# Editing a minibinder against a nuclear transport factor 2 family protein

We start with a helical minibinder of 77 residues, which lays its first helix against a nuclear transport factor 2 family protein from Corynebacterium bovis.

Here is the target: MPVASNRRLAALIEELVGGTEPLEAIADRQLTPDYRQRVNGRWTARDAVLAHFAQLREAARSVEVTVLDEGTTTRPGDAGAPAPADGTAADTAADATADTTTDTGYAERHIVSVTLANGRRSENEVYIFARLAADGRIRSLEEVILPLTDDADDAADAGTSEDATGR

And here is the starting design: SEERRERFERLEDALDELALEIFNGADDEKLEELYEDIAEEFSAEEIREYAEENEGLGEGLSELIRIALKAAEEEED

Backbone model:
Amino acid sequence: MPVASNRRLAALIEELVGGTEPLEAIADRQLTPDYRQRVNGRWTARDAVLAHFAQLREAARSVEVTVLDEGTTTRPGDAGAPAPADGTAADTAADATADTTTDTGYAERHIVSVTLANGRRSENEVYIFARLAADGRIRSLEEVILPLTDDADDAADAGTSEDATGR
Amino acid sequence: SEERRERFERLEDALDELALEIFNGADDEKLEELYEDIAEEFSAEEIREYAEENEGLGEGLSELIRIALKAAEEEED
Repeated sequence: MPVASNRRLAALIEELVGGTEPLEAIADRQLTPDYRQRVNGRWTARDAVLAHFAQLREAARSVEVTVLDEGTTTRPGDAGAPAPADGTAADTAADATADTTTDTGYAERHIVSVTLANGRRSENEVYIFARLAADGRIRSLEEVILPLTDDADDAADAGTSEDATGR
Repeated sequence: SEERRERFERLEDALDELALEIFNGADDEKLEELYEDIAEEFSAEEIREYAEENEGLGEGLSELIRIALKAAEEEED
């Protein structure tokens, strides 16, 4: 295999938020039709996810994503399993419950910084596990988000040297 | 007018922050709070006029505006 492009999820976010290509076109190329996204335990379906990115694209002046870690992951049942070896032309599984037994895993930890048109900025550290369909499109993301832009307030509350009470 | 433009800028800021909070993973309780804040500050007419003057909005902001407008209409009725 040639060296795969790293930053898969960072590049997706930059394209969705900072790009100009229609979101449906990006989604058709990058996501499966049954794509879902889970953020801090809550699932959101594909159409609503795209609506959320459309909102952010209009609100944001800029987005920057810095990848801290990434790698392939395996789930129970993936290990040692090549692409399906049946080799048949019989592809009958076209119902609403896609066959996901060939899905692969990818994980990315990154920092996403968004600056709104009014100058407000947020910065979050995001831990993401992705499932990829055999064709390389993303079937799902599961994310946990750690806010970073509140650290100044937290440090002030934790008793700076200026605050003699400390608390 | 100057006042109307200032109100639209404030509404736009509120909608932009709502979009960012959704992206940052705000839960339903936080989002409901943000929608309620908009509905308390802005009348249904103001929100409707904003939406009409910003006809190039994407589907995502249009949905935020629709929900905020519904909340504002409930406050006024």

On the binder's first helix, Phe23 nestles among the target's Phe53, Leu56, Val112 and Val114, with binder Leu20 on a neighbouring patch. Around them, binder Glu17 and Asp28 form salt bridges to target Arg120 and Arg42, respectively. The binder's fourth helix, meanwhile, leans on the target helix carrying Gln55 and Glu58. Every structure and outcome we discuss is a computed prediction about this interface, not a measurement.

## Trial 1: Ala19Trp + Asn24His

Let's begin on the binder's first helix, where Ala19 rests against target Gln55 and Asn24 hydrogen-bonds to target Asn124. Compared with the start, Ala19Trp + Asn24His produces far looser predicted binding. No reliable placement emerges for this variant. Tryptophan may be too bulky, or histidine may forfeit the hydrogen bond; we cannot separate the two.

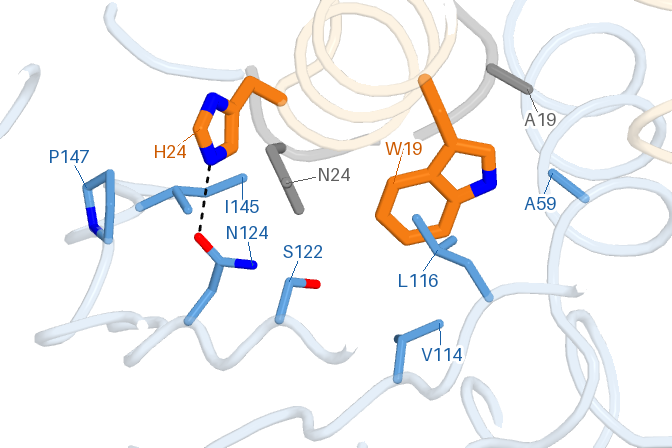
Ala19Trp + Asn24His, with old side chains in gray, new ones in orange, and target residues including Ala59, Leu116 and Asn124 in blue. Dashes in these pictures mark polar contacts in a single prediction; only those that persist from model to model count as bonds in the text.

## Trial 2: Asp16Glu + Leu57Pro

The binder's Asp16, on the first helix, touches target Ala59, while its loop residue Leu57 grazes target Glu58. Introduced together, these edits are predicted to impair binding. The longer Glu16 reaches target Leu116 and hydrogen-bonds to target Asn118, but the binder shifts and its Leu61 leaves target Glu58. Either the extra reach or a stiffer loop could be responsible.

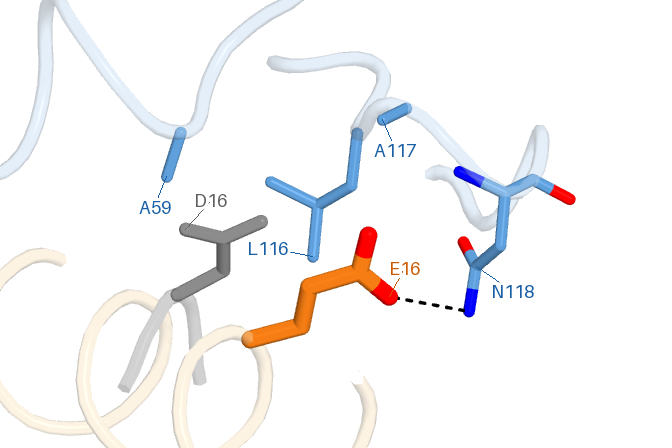
Asp16Glu beside target Ala59, Leu116, Ala117 and Asn118.

## Trial 3: Leu20Met + Leu31Tyr

Binder Leu20 lies across the target's strand residues Val114, Leu116 and Ser122, and binder Leu31, on the second helix, brushes target Arg42. With both replaced, the modelled binder holds the target much less firmly. Met20 loses target Val114, while Tyr31 finds target Ala51 and His52. The binder moves, gaining some contacts but breaking its salt bridge to target Arg120, apparently a poor exchange.

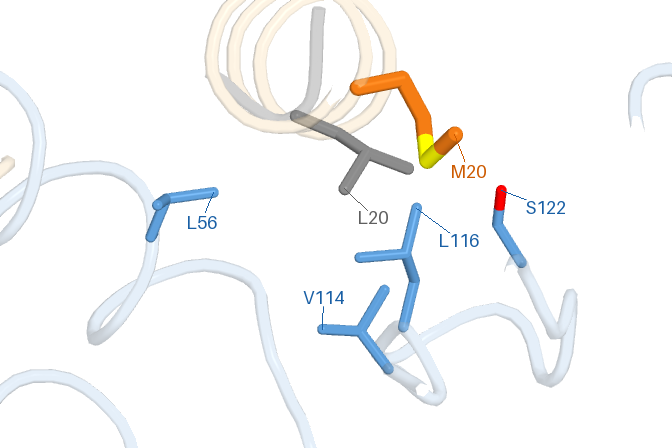
Leu20Met among target Leu56, Val114, Leu116 and Ser122.

## Trial 4: Glu59Tyr

Now look at binder Glu59, which opens the fourth helix and has no lasting target contact. The Glu59Tyr variant should bind far less tightly than the start. The tyrosine hydrogen-bonds to target Glu24 and meets target Leu50 and Ala51, but the binder's Asp13, Asp16 and Glu17 lose their partners. The ring seems to draw the binder into a less favorable position.

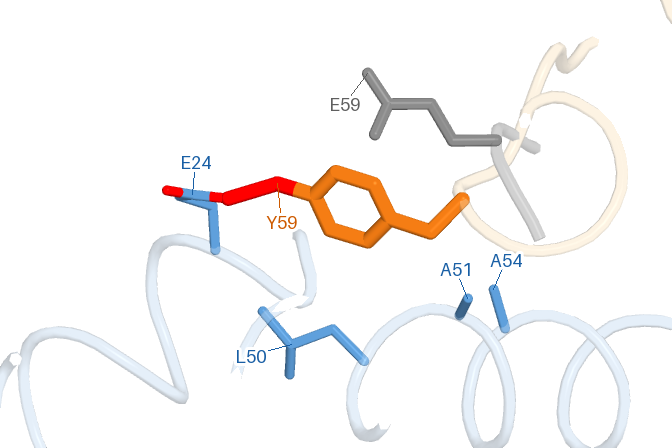
Glu59Tyr with target Glu24, Leu50, Ala51 and Ala54.

## Trial 5: Asp13His + Ala19Ser

Back on the binder's first helix, Asp13 sits against target Asn118 and Ala19 against target Gln55. Relative to the start, Asp13His + Ala19Ser gives looser computed binding. Ser19 keeps its partner, but His13 only skims its own. Binder Gly25 gains a backbone hydrogen bond to target Asn40, while binder Leu61 loses target Glu58. Perhaps the lost packing outweighs the new bond.

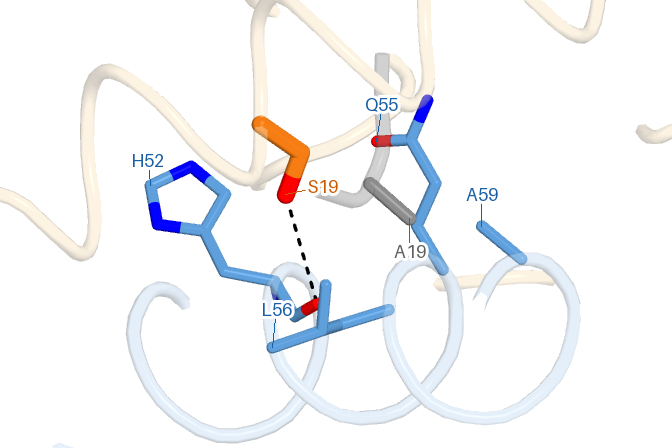
Ala19Ser with target His52, Gln55, Leu56 and Ala59.

## Trial 6: Glu59Leu

Here binder Glu59, which has no regular partner on the target, becomes hydrophobic. In this binder, Glu59Leu is expected to impair binding. Leucine finds no partner either. The bond from binder Gly25 to target Asn40 appears again, but packing against target Asn118 and Glu58 is lost. The effect may be indirect: a negative charge suits the beginning of a helix, and both leucine and tyrosine remove it.

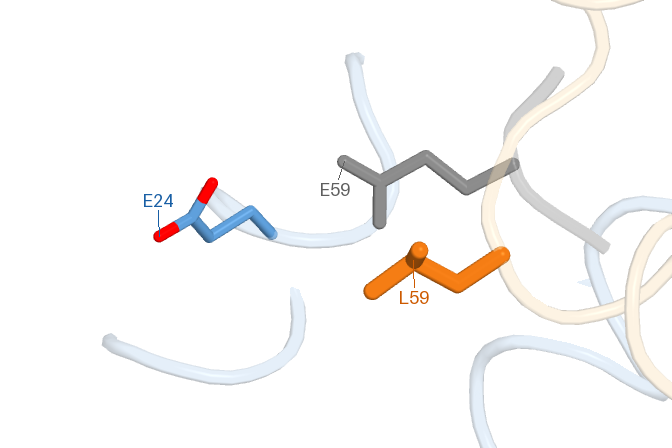
Glu59Leu shown with target Glu24.

## Trial 7: Asp13Leu + Ala26Glu

Binder Asp13, remember, touches target Asn118, and binder Ala26, in the loop after the first helix, just reaches target Arg42. With these edits, the binder is predicted to hold the target far less firmly. Glu26 makes a backbone hydrogen bond to that arginine, but Leu13 scarcely meets the asparagine, and binder Leu61 loses target Glu58. These modest changes don't explain so large a drop.

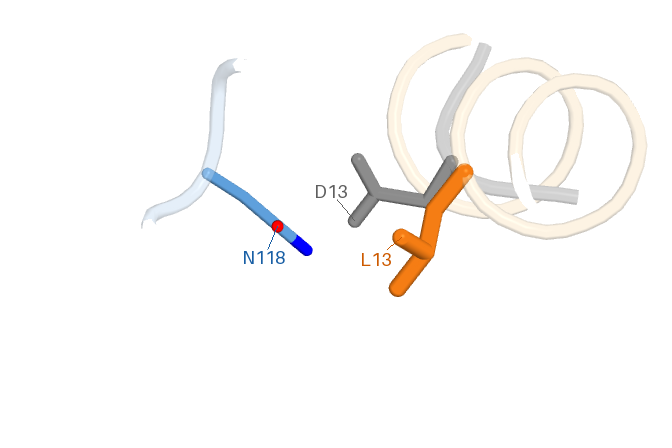
Asp13Leu next to target Asn118.

## Trial 8: Phe23Met + Asp27Ala

Binder Phe23 occupies the hydrophobic patch between the target's helix and strands, while binder Asp27, in the loop, grazes target Arg42. The Phe23Met + Asp27Ala variant should bind much less tightly than the start. It has no dependable placement, so we cannot read its contacts. Flexible methionine may be a poor substitute for a broad ring, though losing a negative charge near arginine could also matter.

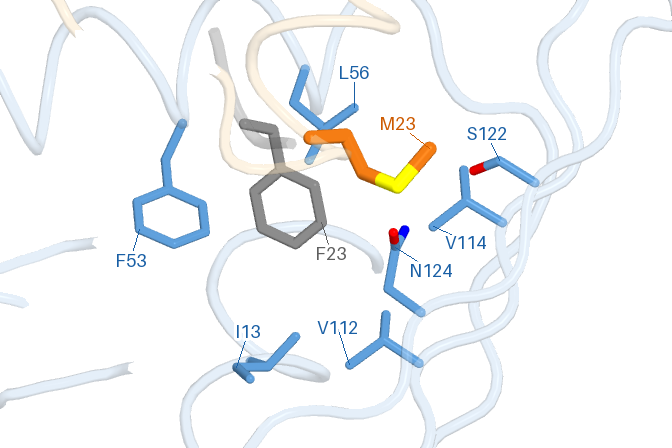
Phe23Met with target residues including Phe53, Leu56, Val112 and Val114.

## Trial 9: Leu20Thr + Gly25Asn

We return to binder Leu20, on target Val114, Leu116 and Ser122, along with binder Gly25, a loop residue lightly touching target Val39, Asn40 and Ile145. Against the start, Leu20Thr + Gly25Asn produces far looser predicted binding. Again the binder's position is uncertain. Threonine may be too short and polar for this patch, or the loop may need glycine's flexibility.

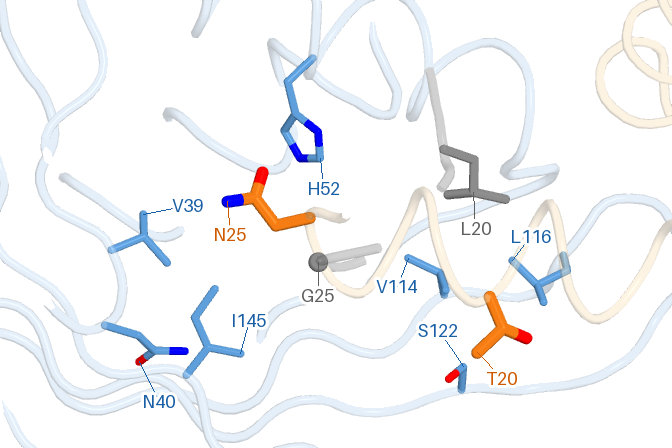
Leu20Thr + Gly25Asn with target residues including Val39, Asn40, Val114 and Leu116.

## Trial 10: Asp27Pro + Gly60Asn

Binder Asp27 brushes target Arg42, and binder Gly60, in the fourth helix, hydrogen-bonds through its backbone to target Gln55. Once introduced, these edits impair modelled binding. Pro27 has no stable contact, and Asn60 hydrogen-bonds to target His52. Binder Leu61, however, comes away from both target Gln55 and Glu58, so the added side chain may hinder the helices' close approach.

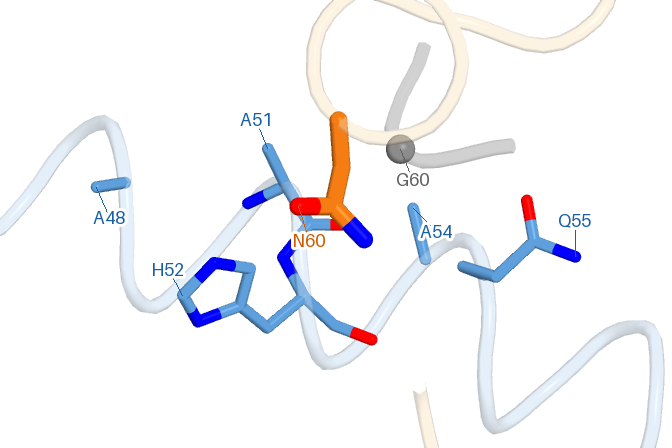
Gly60Asn with target residues including His52, Ala54 and Gln55.

## Trial 11: Glu17Lys + Gly60Asn

The same edit of binder Gly60, beside target Gln55, now accompanies a charge reversal at binder Glu17, the salt-bridge partner of target Arg120. With this pair, we expect the binder to hold the target much less firmly. Asn60 now touches target Ala54 and hydrogen-bonds to target Glu58, while Lys17 puts a positive charge against the arginine. Repulsion plausibly adds to the cost. The start remains the best design so far.

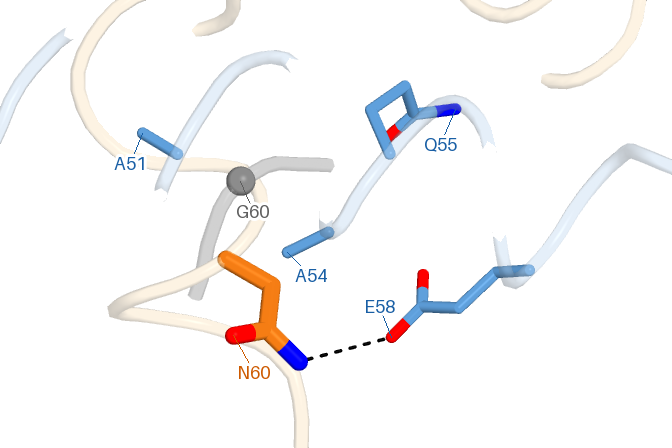
Gly60Asn with target Ala51, Ala54, Gln55 and Glu58.

## Trial 12: Ile65Leu

Binder Ile65, on the fourth helix, makes no consistent contact with the target. The Ile65Leu variant should bind more tightly than the start, and we carry it forward. Leucine doesn't engage the target either, but binder Gly60 gains a backbone hydrogen bond to target Glu58. Leucine generally suits helices better than isoleucine, so it may help this one settle.

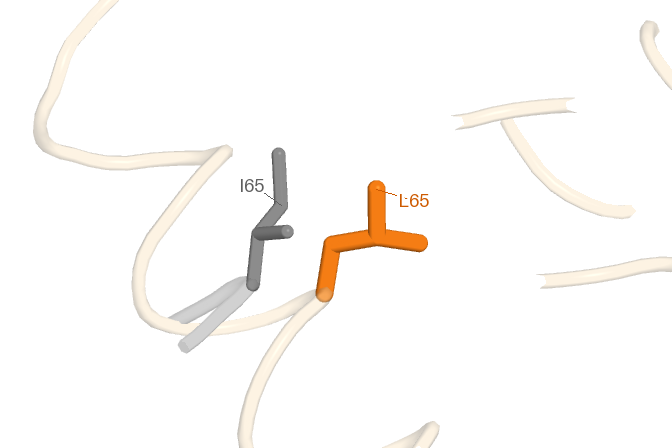
Ile65Leu, with no target residue near enough to draw.

## Trial 13: Asp16Asn + Leu61Phe

Binder Asp16 touches target Ala59, and binder Leu61 lies against target Gln55 and Glu58. Compared with the best design so far, Asp16Asn + Leu61Phe produces looser predicted binding. Both replacements keep those partners, but the new bond between binder Gly60 and target Glu58 disappears. The larger ring may disturb its neighbour, although the lost charge could also contribute.

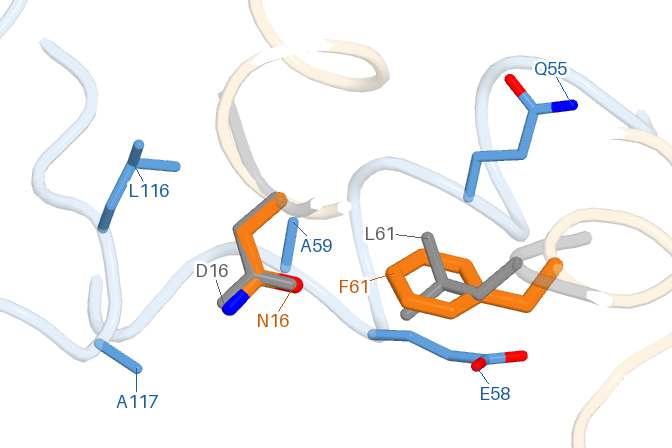
Asp16Asn + Leu61Phe with target residues including Gln55, Glu58 and Ala59.

## Trial 14: Glu12Arg + Ala14Gly

Neither Glu12 nor Ala14, on the binder's first helix, keeps in contact with the target. When introduced, Glu12Arg + Ala14Gly improves computed binding, so both edits join Ile65Leu. Arg12 hydrogen-bonds to the backbone of target Glu58, while Gly14 has no partner. A long, positive side chain plausibly suits this acidic neighbour, but this trial alone cannot divide the credit.

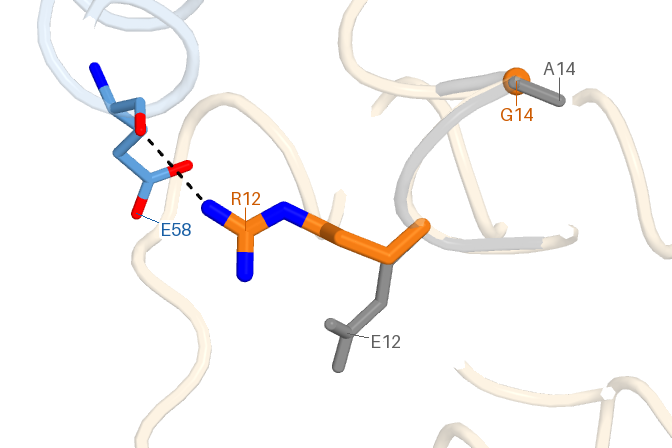
Glu12Arg + Ala14Gly shown with target Glu58.

## Trial 15: Glu17Ser + Leu57Phe

Binder Glu17 pairs with target Arg120, and binder Leu57 skims target Glu58. The Glu17Ser + Leu57Phe variant should bind about as well as the best design so far, which stays unchanged. Ser17 hydrogen-bonds to the arginine, and Phe57 remains at the fringe. A neutral hydrogen bond may therefore be able to stand in for the salt bridge.

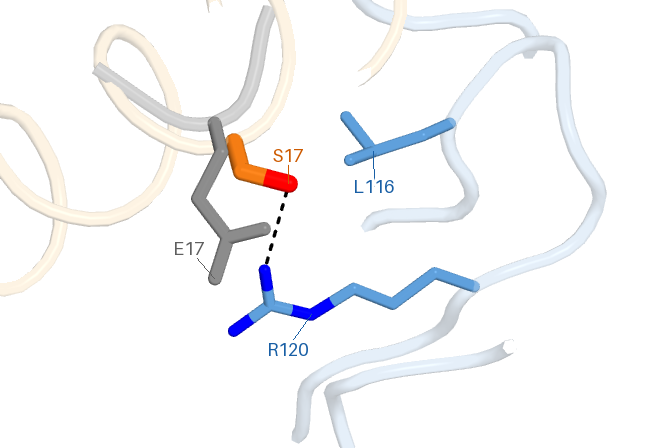
Glu17Ser beside target Leu116 and Arg120.

## Trial 16: Asp16Tyr + Glu59Lys

By now, binder Asp16 touches both target Ala59 and Leu116, and binder Glu59 grazes target Glu58. With Asp16Tyr + Glu59Lys, the modelled binder holds the target far less firmly. We get no trustworthy placement to inspect. Tyrosine could crowd the interface, and lysine brings a positive charge to the beginning of a helix, where it is usually unfavorable.

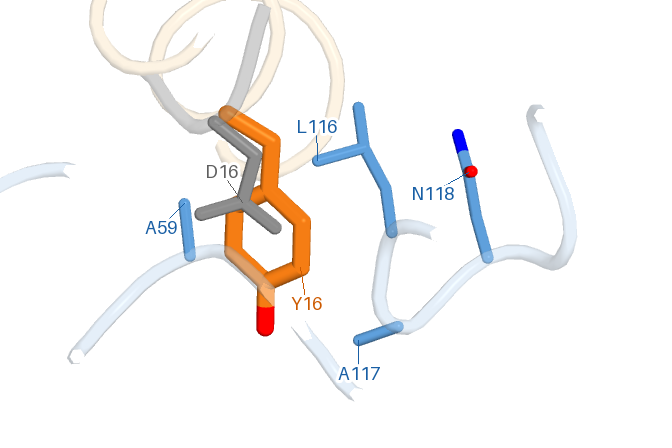
Asp16Tyr laid onto the earlier design's pose, with target Ala59, Leu116, Ala117 and Asn118.

## Trial 17: Arg12Gln

This edit swaps binder Arg12, hydrogen-bonded to the backbone of target Glu58, for a shorter, neutral residue. Against the best design so far, Arg12Gln produces much looser predicted binding. Glutamine makes no lasting contact, and binder Asp16 loses target Leu116. Because binder Gly14 stays in place, we can see that arginine itself matters here, probably through its reach, its charge or both.

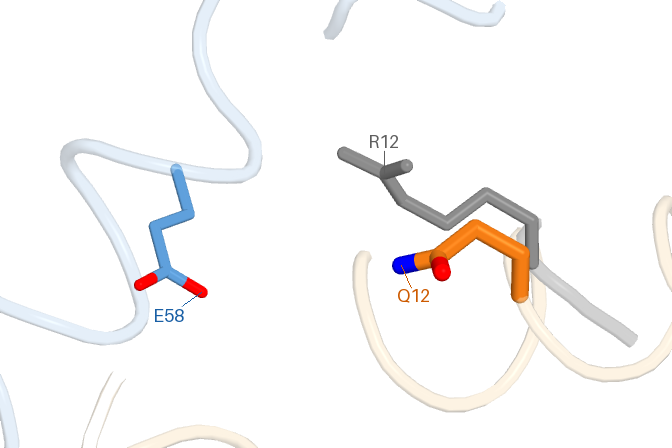
Arg12Gln shown with target Glu58.

## Trial 18: Glu59Pro + Glu75Ala

At opposite ends of the binder's fourth helix, Glu59 brushes target Glu58 and Glu75 has no regular target contact. Introduced together, these edits are predicted to improve binding, and we keep both. Pro59 still only brushes that glutamate, and Ala75 gains no partner, so the contacts don't explain the result. Proline often fits a helix's first turn and may steady this one, but neither edit is tested alone.

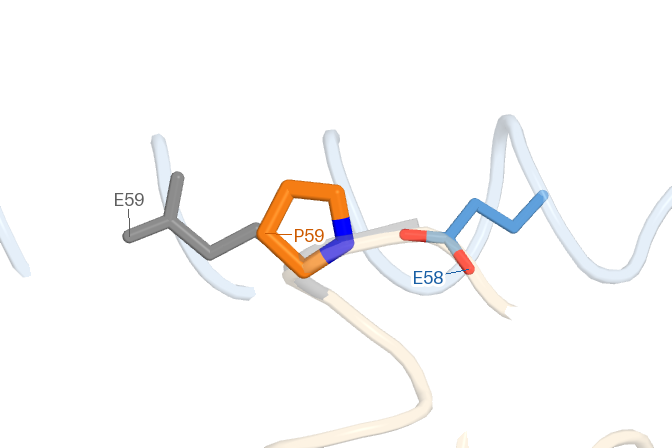
Glu59Pro shown with target Glu58.

## Glu12Arg + Ala14Gly + Glu59Pro + Ile65Leu + Glu75Ala

Together, these edits give our best design overall. Its interface is modelled with confidence, and its predicted binding is far better than the start's.

Here is its sequence: SEERRERFERLRDGLDELALEIFNGADDEKLEELYEDIAEEFSAEEIREYAEENEGLGPGLSELLRIALKAAEEAED

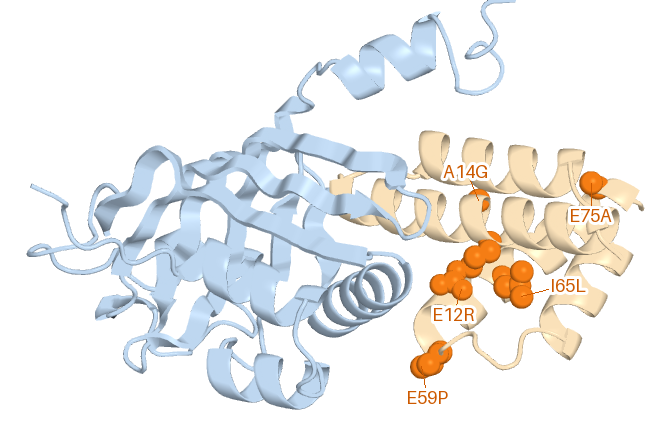
The whole final complex, with the target pale blue, the binder pale orange, and side chains that differ from the start as orange spheres.

So what does this target want? The predictions favor keeping a hydrophobic centre on the binder's first helix: aromatic Phe23 against target Phe53, Leu56, Val112 and Val114, and Leu20 across the strands. Beside them, small Ala19 meets target Gln55 and Ile22 meets target His52. Replacements at binder positions 19, 20 and 23 all fare worse, though always alongside another edit.

Around that centre, they favor polar partners on the binder: Arg12 for the backbone of target Glu58, an acid or perhaps serine at 17 for target Arg120, Asn24 for target Ser122 and Asn124, and Asp28 for target Arg42. The binder's aspartates at 13 and 16 also stay. On its fourth helix, the preferred arrangement keeps Gly60, Leu61 and Leu64 against the target's Gln55 and Glu58 surface, supported by Leu65 and possibly Pro59.

The predictions argue against glutamine at binder position 12 and leucine or tyrosine at 59. More tentatively, they discourage a positive charge at 17, bulky rings at 16 or 19, and asparagine at 60. Above all, they favor new contacts that leave both binder helices seated where they are.